Side-chain swaps in a minibinder directed at Anaerococcus GatD

The target was the GatD subunit of lipid II isoglutaminyl synthase (glutamine-hydrolyzing) from Anaerococcus, or possibly one domain of it, with this sequence: MIINICHLYGNLLNTYGDVGNIMALKYFAQKKGHEVNIEVVSLKDEFDYRKYDFVFFGGGQDYEQSIVEKDLESKKENLIKYIENNGLFLAICGGYQLMGQYYFDAYNNKIEGLKIFDYYTKNQENGNRFVGNIEIKDLQNGEIYHGFENHGGITILNDKNKAFASVVSGNGNNGEDLTEGFRYKNTFASYLHGPLLARNENLANTFIKIIESNKS

The starting design was a minibinder of 91 residues: DDDDDDDEEIFKKLEDIIKKLEEDDDDDNYDKAEEMLEELVENADEDQKFKLKLELLEVLDRFEGISDKIKEFIVEVLEKYGLDVSDVKIN

Backbone model:
């Protein structure tokens, strides 16, 4: 089948790690006989919620995220339609933070999020950061994932039952409540780098199964 | 099966190689690193080679303290021994 991937703001929020998630999904999908098309949807573009089988939303520098934040409001209604229609969506680090209520930049300025999901992010005291290897357990299927975390923001979920995973080792969302990431329908959000889908072929295969089910 | 454990061992070996070169920039350590990288690529199957490429790109991106000399060395050796990174932007 033909799989259409949206790299949301891929020209602005595109570190090597961000591209790696799309490359990993493409690689494993092609091995299963699928054809993969990748499109960047960025500033002033329309997001067509019916066009894509997978949407990837990564993080970037504070300046780039501030530019993206202003444009995201024009896409919010269609992104919600995509999410509510069980569209597969992966938001990593800065993208994870932007989908919530608010977060803080490196200068402690409050940045309003898109407010799609009920969580918020604040800075750690004394400029502390969570840096290192992390292992998590998927709350829905018990699978183990490995990655690398590197974030100064800590995320507080108002509903901990919506966490993506529990922390086996490392810090995760906030280093206290043992949650990592967020999940709602087929939207997955996480702090894990590695990149996530290359380090965790089991998760990449789950994503491909979701795409196959959605298109059948 | 132990496939996930084998993958994590490969990633750990790459991290160890980088760490040794950061600690001691001696020619003997570059020779040892080349031998370890060659073995890593030769023992990797196609999926592991692809995962190594993606982890290498993230390592290059996330480790601001790694010198350009070490980055260029690792890329050159991996390409020499069969890991093609030409389809990935390193600019």
């Amino acid at each position: 089948m033909i799989i259409n991937i949206c790299h949301l703001y891929g020209n602005l929020l595109n570190t090597y790690g961000d591209v790696g998630n799309i490359m990993a999904l493409k690689y494993f999908a092609q091995k299963k006989g699928h054809e993969v098309n990748i499109e960047v949807v960025s500033l002033k573009d329309e997001f067509d919620y019916r066009k894509y089988d997978f949407v990837f939303f990564g993080g970037g520098q504070d300046y780039e995220q501030s530019i993206v934040e202003k444009d995201l409001e024009s896409k919010k209604e269609n992104l919600i339609k995509y999410i509510e229609n069980n569209g597969l969506f992966l938001a990593i680090c800065g993208g994870y933070q932007l989908m919530g209520q608010y977060y803080f930049d490196a200068y402690n300025n409050k940045i309003e999020g898109l407010k799609i999901f009920d969580y918020y992010t604040k800075n750690q005291e004394n400029g502390n950061r969570f840096v290192g290897n992390i292992e998590i357990k998927d709350l829905q299927n018990g699978e183990i994932y490995h990655g690398f975390e590197n974030h100064g923001g800590i995320t507080i979920l108002n509903d901990k039952n919506k966490a993506f995973a529990s922390v086996v080792s490392g810090n995760g969302n906030n280093g206290e409540d043992l949650t990592e990431g967020f999940r709602y329908k087929n939207t997955f959000a996480s702090y894990l780098h590695g990149p996530l889908l290359a380090r965790n072929e089991n998760l990449a295969n789950t994503f491909i199964k979701i795409i196959e089910s959605n298109k059948s | 099966d132990d496939d996930d454990d084998d993958d994590e061992e490969i990633f750990k070996k790459l991290e160890d190689i980088i760490k040794k070169l950061e600690e001691d920039d001696d020619d003997d350590n570059y020779d040892k690193a080349e031998e370890m990288l060659e073995e890593l690529v030769e023992n990797a199957d196609e999926d592991q080679k692809f995962k190594l490429k993606l982890e290498l790109l993230e390592v290059l991106d996330r480790f601001e303290g790694i010198s350009d000399k070490i980055k260029e060395f690792i890329v050159e050796v991996l390409e020499k021994y069969g890991l093609d990174v030409s389809d990935v932007k390193i600019n």

The site centred on a largely nonpolar patch formed by the target's Gly20, Met23, Ala24, Pro195 and Ala198. Around it lay the target's aromatic Tyr16, Tyr27 and Phe28 and its charged Lys31, Arg199 and Glu201. The binder's helix 3 ran across the patch, while its helix 1 approached the target's His146 and Arg199.

Each variant was made from the best design so far and compared with it, and every swap was in the binder. All structures and outcomes described here were predicted by computation, and none was checked by experiment.

(1) Asn91Gln lengthened the binder's last residue, which lay in a loop and had no steady contact with the target. The variant was about equal by the score and was not kept. Glutamine found no lasting partner either, which probably explains why the extra methylene group mattered so little.

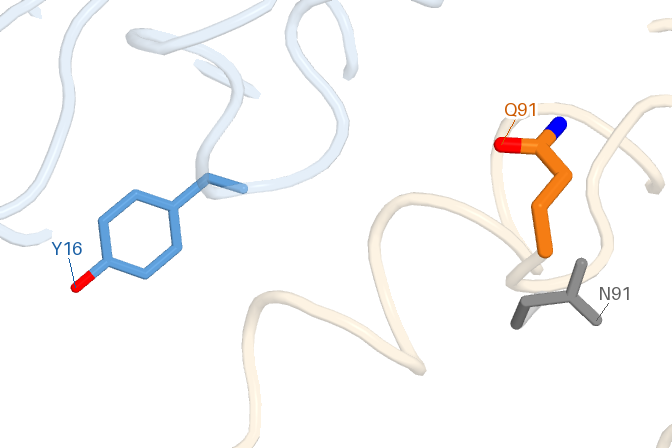
Asn91Gln near the target's Tyr16, with the old side chain in gray, the new one in orange and the target in blue. Only one of the repeated predictions is pictured each time, with dashes for its possible hydrogen bonds; the text follows the consensus of the predictions, so the two can differ.

(2) Glu8Ile replaced a helix 1 glutamate that rested against the target's His146 and formed a salt bridge with its Arg199. Predicted binding was essentially unchanged, and the swap was dropped. Isoleucine still touched His146 but could not form the bridge, and binder Glu58 lost contact with target Pro195. The bridge seemed dispensable in this setting, or else nonpolar packing made up for it.

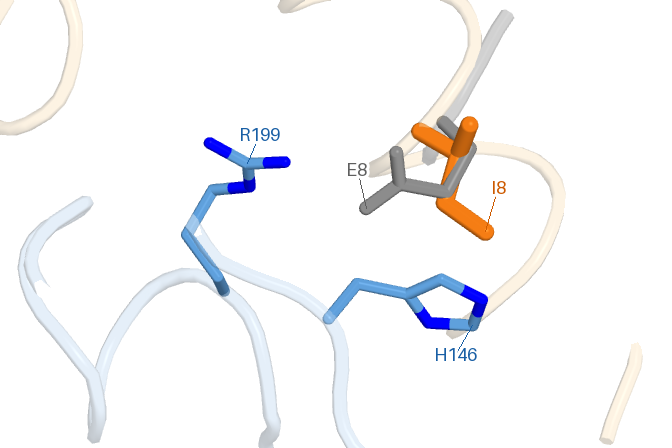
Glu8Ile with the target's His146 and Arg199.

(3) Glu55Leu removed a charge from helix 3, at a position that only grazed the target's Gly194, Pro195 and Arg199. The swap was expected neither to help nor to hurt, so the starting design stood. Leucine settled against Arg199, and binder Asp7 no longer lay near the like charge of target Glu201. Both changes looked favourable, but apparently brought little net benefit.

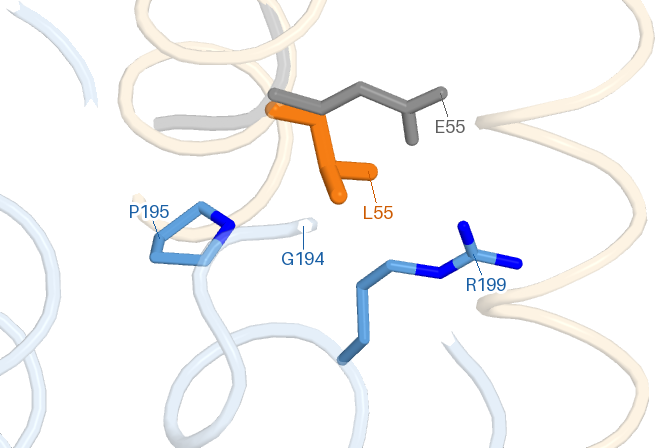
Glu55Leu with the target's Gly194, Pro195 and Arg199.

(4) Leu54Lys altered the helix 3 residue that sat on the target's Gly20, Met23, Ala24, Pro195 and Ala198. The variant was a far poorer predicted binder and was discarded. It could not be placed on the target with confidence, so its contacts were unknown. A likely cause was the cost of stripping water from a charged amine to bury it in a nonpolar patch.

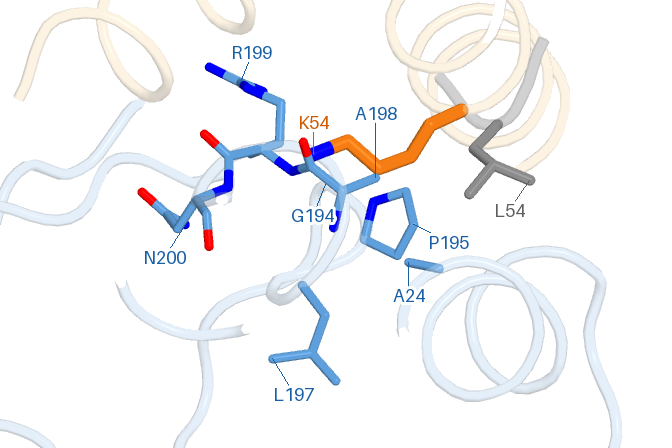
Leu54Lys laid onto the earlier design's pose, with target residues including Ala24, Pro195 and Ala198.

(5) Glu55Ile put a β-branched side chain in place of the glutamate that skimmed the target's Gly194, Pro195 and Arg199. This variant was predicted to bind more tightly and became the best design so far. Isoleucine lay against Arg199. Binder Asp4 gained packing and a hydrogen bond with target Asn202, though it also neared the like-charged target Glu143, and binder Glu58 lost its hydrogen bond to the Gly194 backbone. Leucine had reached Arg199 without benefit, so nonpolar character alone did not explain the gain; the shape of isoleucine may have suited the position better.

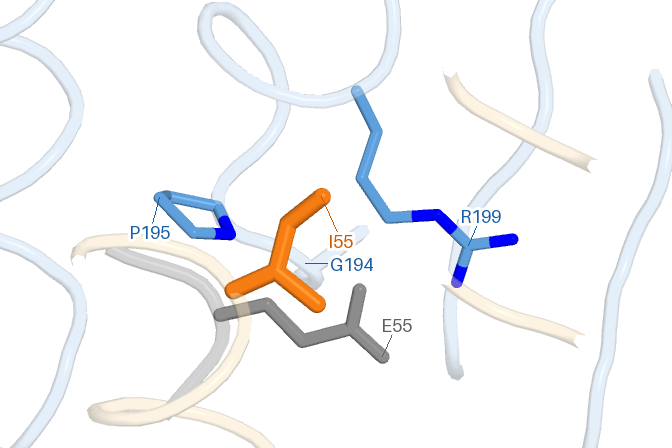
Glu55Ile with the target's Gly194, Pro195 and Arg199.

(6) Lys51Thr shortened a helix 3 lysine that leaned on the target's Phe28 and formed a salt bridge with its Glu201. The variant was far inferior by the score and was set aside. No reliable binding arrangement emerged. Lysine offers a long hydrocarbon stem to an aromatic ring and a positive tip to a carboxylate, and threonine could presumably replace neither.

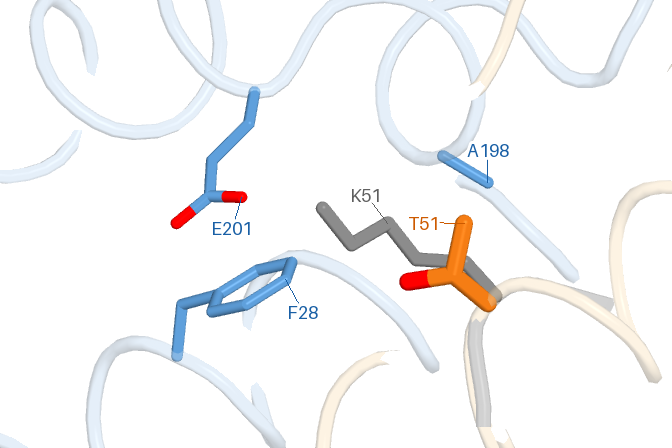
Lys51Thr superimposed on the earlier design's pose, with the target's Phe28, Ala198 and Glu201.

(7) Asp3His exchanged an aspartate early in helix 1 that lay close to the similarly charged Glu201 of the target. Predicted binding stayed about level, and the aspartate was retained. Histidine made no persistent contact with the target. The repulsion it removed had probably been weak, as is common between charges surrounded by water.

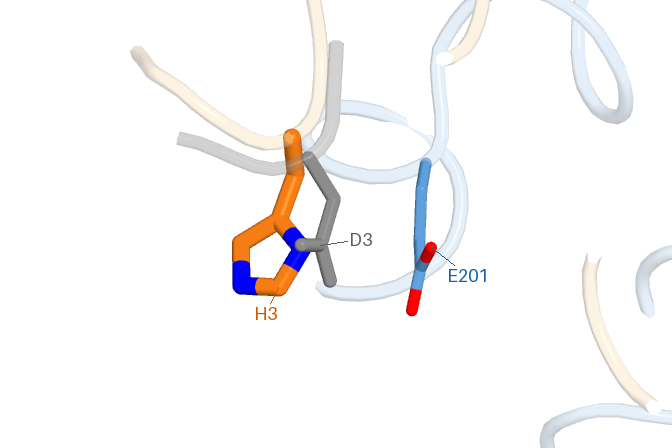
Asp3His with the target's Glu201.

(8) Leu54Lys was tried again, now alongside binder Ile55, where the leucine still covered the target's Gly20, Met23, Ala24, Pro195 and Ala198. The swap was again expected to hurt greatly and was rejected. Once more the binder had no dependable placement, suggesting that the neighbouring isoleucine could not offset a charge in the nonpolar patch.

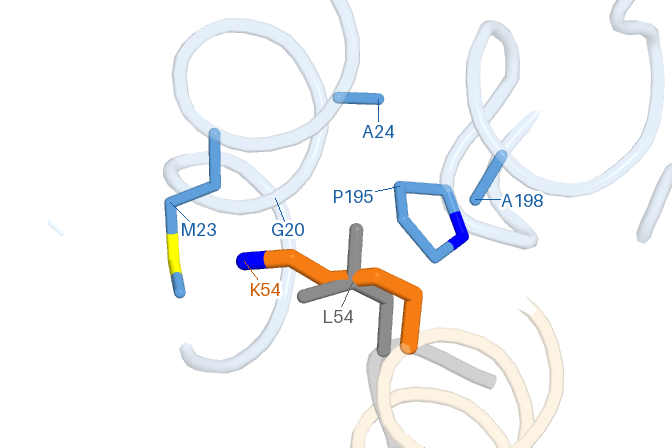
Leu54Lys laid onto the earlier design's pose, with the target's Gly20, Met23, Ala24, Pro195 and Ala198.

(9) Glu46Val and Phe50Ser were made together in helix 3. The glutamate had only brushed the target's Tyr27 and Lys31, whereas the phenylalanine had pressed against its Met23, Ala24 and Tyr27. The variant was predicted to bind much more weakly, and neither swap was kept. Its position on the target was uncertain. Trading a broad ring for a small hydroxyl-bearing side chain plausibly left nonpolar surface uncovered, but the effects of the two swaps were not separated.

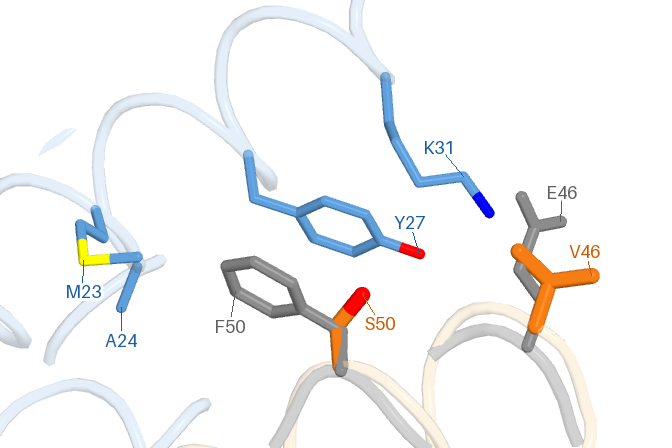
Phe50Ser and Glu46Val overlaid on the earlier design's pose, with the target's Met23, Ala24, Tyr27 and Lys31.

(10) Asp4Tyr and Lys51Trp introduced aromatic rings into helices 1 and 3. The aspartate had touched and hydrogen-bonded to the target's Asn202, near its Glu143, and the lysine had engaged its Phe28 and Glu201. The result was a much poorer predicted binder, which was not pursued. No trustworthy pose was obtained. Tryptophan, like threonine earlier, could not pair with Glu201, so a shared cause was plausible, although its bulk or the new tyrosine may also have contributed.

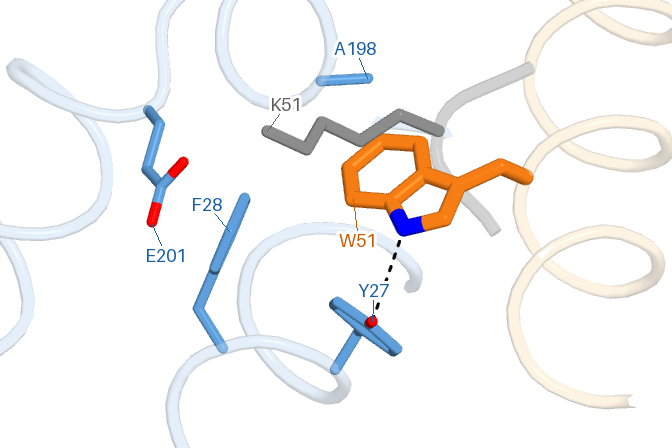
Lys51Trp with the target's Tyr27, Phe28, Ala198 and Glu201.

(11) Glu15Asp took one methylene group from a helix 1 residue that was hydrogen-bonded to the target's Asn133. The variant was far superior by the score and became the best design so far. Aspartate rested against Asn133 and formed a salt bridge with target Arg199, so the shorter chain probably placed the same charge more usefully. Binder Glu8 also gained a hydrogen bond to target His146, and binder Leu60 and Asp61 met target Tyr16 and Thr15, respectively. Binder Asp4 left the target's Asn202 and Glu143. These wider adjustments may have supplied part of the gain.

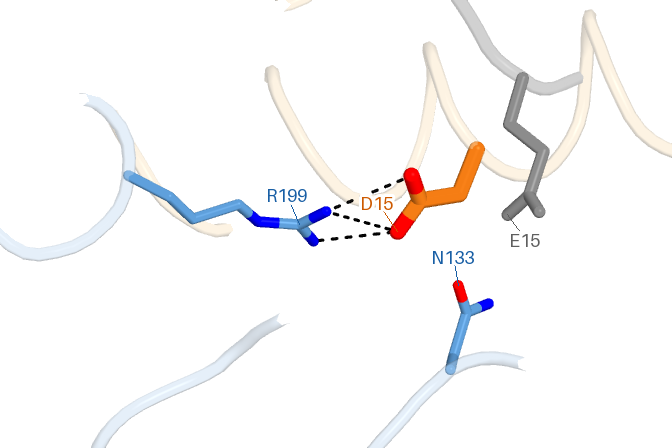
Glu15Asp with the target's Asn133 and Arg199.

(12) Leu54Asn placed a neutral amide where leucine had contacted the target's Gly20, Met23, Ala24, Pro195 and Ala198. The variant was predicted to bind far more weakly, and leucine stayed. The binder shifted, and asparagine held on to Pro195 alone. Binder Ile55 picked up contact with target Arg199, but binder Asp47 approached the like charge of target Glu201, and helix 1 lost its hydrogen bond to target His146 and its packing against target Asn133. Taken with the lysine variants, this suggested that the patch disfavoured polar groups even when they were uncharged.

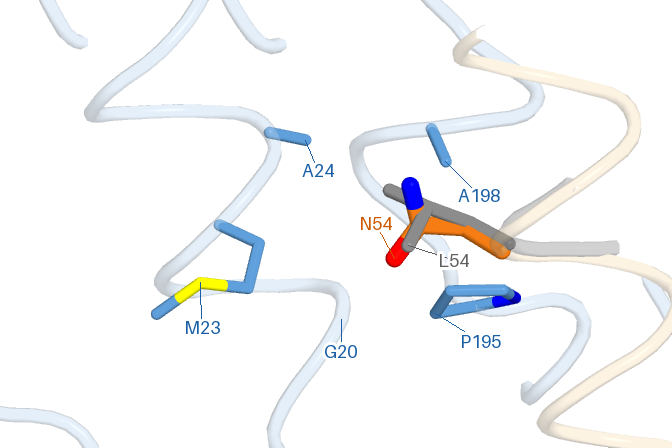
Leu54Asn with the target's Gly20, Met23, Ala24, Pro195 and Ala198.

(13) Asp1Gly and Glu8Gln removed two negative charges. The aspartate, at the start of the chain, had no stable target partner; the glutamate had packing and a hydrogen bond with target His146 and a salt bridge with target Arg199. The variant was a better predicted binder, and both swaps were carried forward. Glycine made no steady contact, while glutamine preserved both interactions with His146 and traded the bridge for a hydrogen bond to the Arg199 backbone. Binder Ile55 regained its packing against Arg199, and binder Asp15 lost contact with target Asn133. An amide can donate a hydrogen bond where a carboxylate cannot, which may have helped, but neither swap was tested alone.

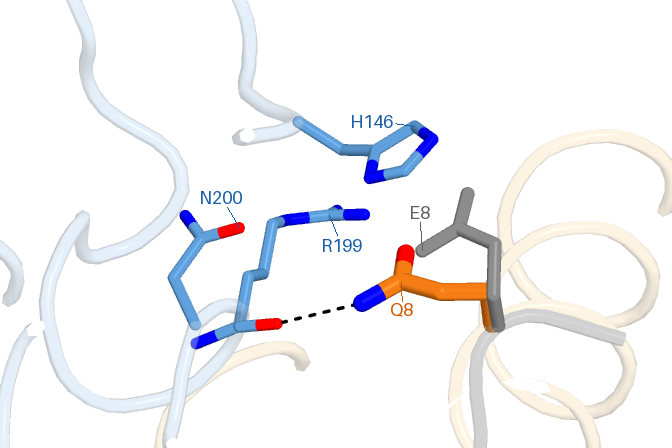
Glu8Gln with the target's His146, Arg199 and Asn200.

(14) Asn91Gln recurred, this time in a design whose terminal asparagine was hydrogen-bonded to the backbone of target Asn11. The variant was comparable by the score and was not adopted. Glutamine lost that bond and found no other steady contact, while binder Ile90 came against target Val19. Either the changes cancelled or the terminal bond was worth little.

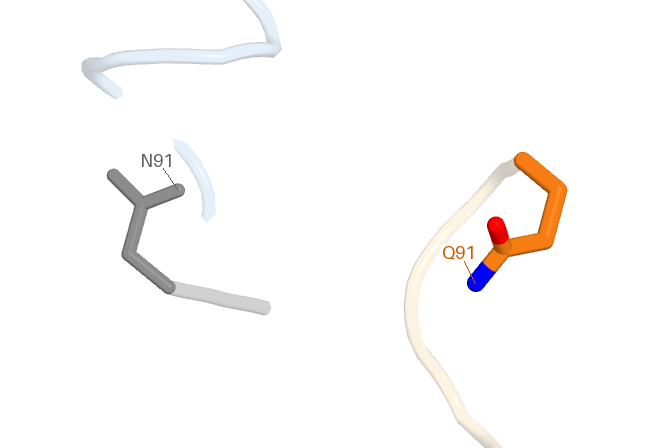
Asn91Gln with the old binder laid onto the new pose and no target residue near enough to be drawn.

(15) Phe11Glu put an acid in place of a helix 1 ring that lay against the target's Arg199. The swap was expected to hurt, and phenylalanine was retained. Glutamate still touched Arg199 but formed no salt bridge with it. Binder Gln8 lost its bond to that residue's backbone, and binder Asp4 moved away from target Glu201. A flat aromatic face probably suited this side of the arginine better than an opposite charge that failed to pair with it.

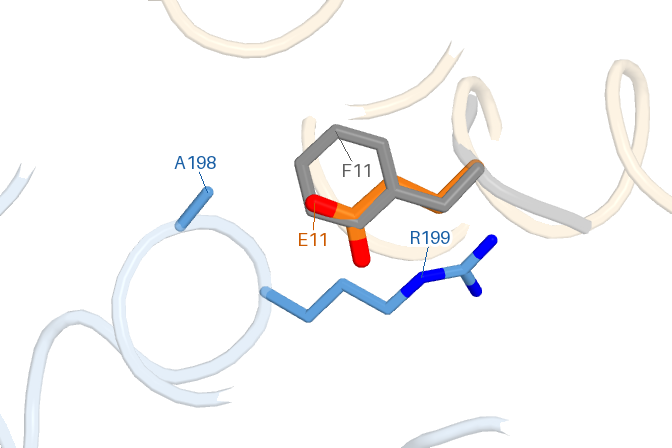
Phe11Glu with the target's Ala198 and Arg199.

(16) Glu58Asp and Lys89Leu were combined. The helix 3 glutamate had contacted the target's Gly17, Gly194 and Pro195 and hydrogen-bonded to the Gly194 backbone, while the loop lysine had scarcely reached target Val19. Predicted binding was much the same, and neither swap was taken forward. Aspartate reproduced the glutamate's contacts. Leucine met target Tyr16 as binder Ile90 let go of it, so one nonpolar contact may simply have replaced another.

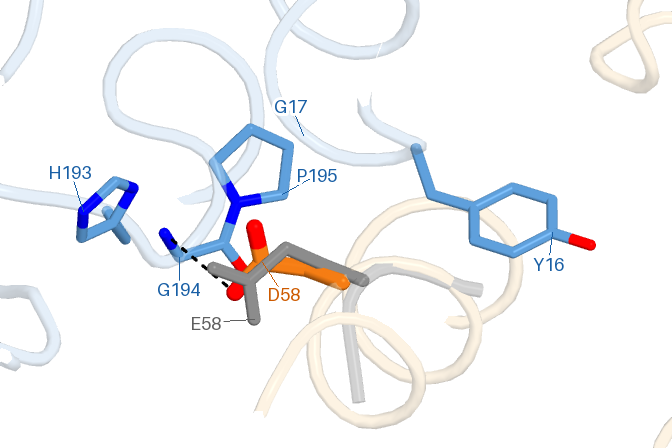
Glu58Asp with the target's Tyr16, Gly17, His193, Gly194 and Pro195.

(17) Glu58Asp was then made alone, shortening the acid that lay against the target's Gly17, Gly194 and Pro195. The variant was neither a better nor a poorer predicted binder, and glutamate remained. Those contacts and the hydrogen bond to the Gly194 backbone all survived, and binder Asp15 returned to target Asn133. The position appeared to accept either length of acid, implying that Lys89Leu had also done little.

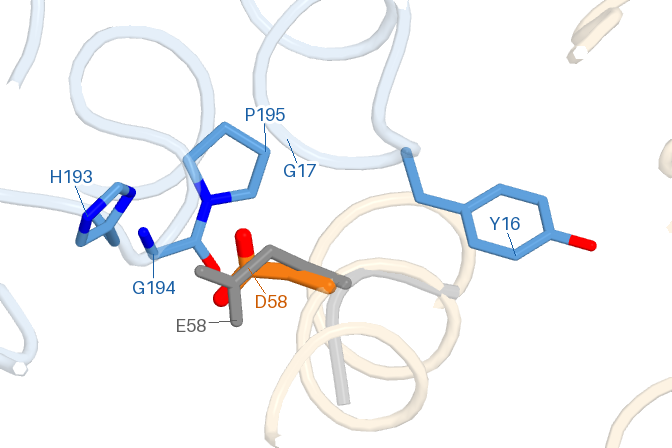
Glu58Asp as a single swap, with the target's Tyr16, Gly17, His193, Gly194 and Pro195.

The best design overall was variant 13, which carried Asp1Gly, Glu8Gln, Glu15Asp and Glu55Ile. It was a far better predicted binder than the starting design, and its interface was modelled with confidence. Its sequence was: GDDDDDDQEIFKKLDDIIKKLEEDDDDDNYDKAEEMLEELVENADEDQKFKLKLILLEVLDRFEGISDKIKEFIVEVLEKYGLDVSDVKIN

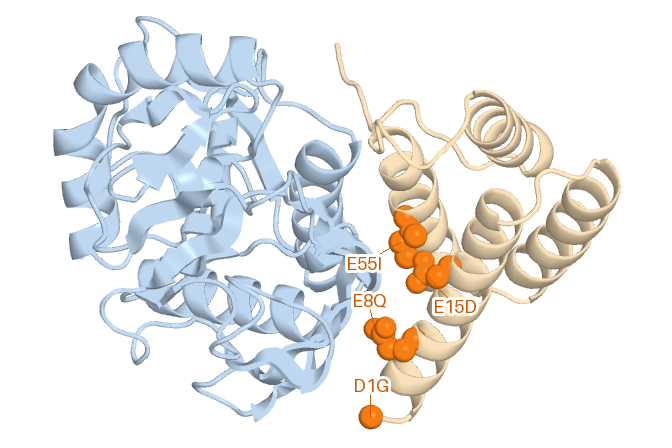
The final complex, with the target in pale blue, the binder in pale orange and the side chains that differ from the start as orange spheres.

Against this target, the predictions favoured a binder helix with a nonpolar residue, Leu54, on the central patch, and a long positive one, Lys51, spanning the target's Phe28 and Glu201. Binder Phe50 probably belonged to this core too, although it was changed only as part of a pair. At binder position 55, isoleucine was preferred to leucine or glutamate, while position 58 took either acid. Binder Leu57, Leu60 and Asp61 gathered around target Tyr16, and binder Asp47 paired with target Lys31, but none of these was varied.

On helix 1, the predictions favoured surrounding the target's Arg199 with an aromatic ring at binder position 11 and a short acid at position 15, and possibly an amide at position 8. Single swaps at binder positions 3 and 91 made little difference. The changes to avoid were a polar or charged side chain at position 54, loss of the lysine at 51, an acid at 11 and, less certainly, a small polar residue at 50.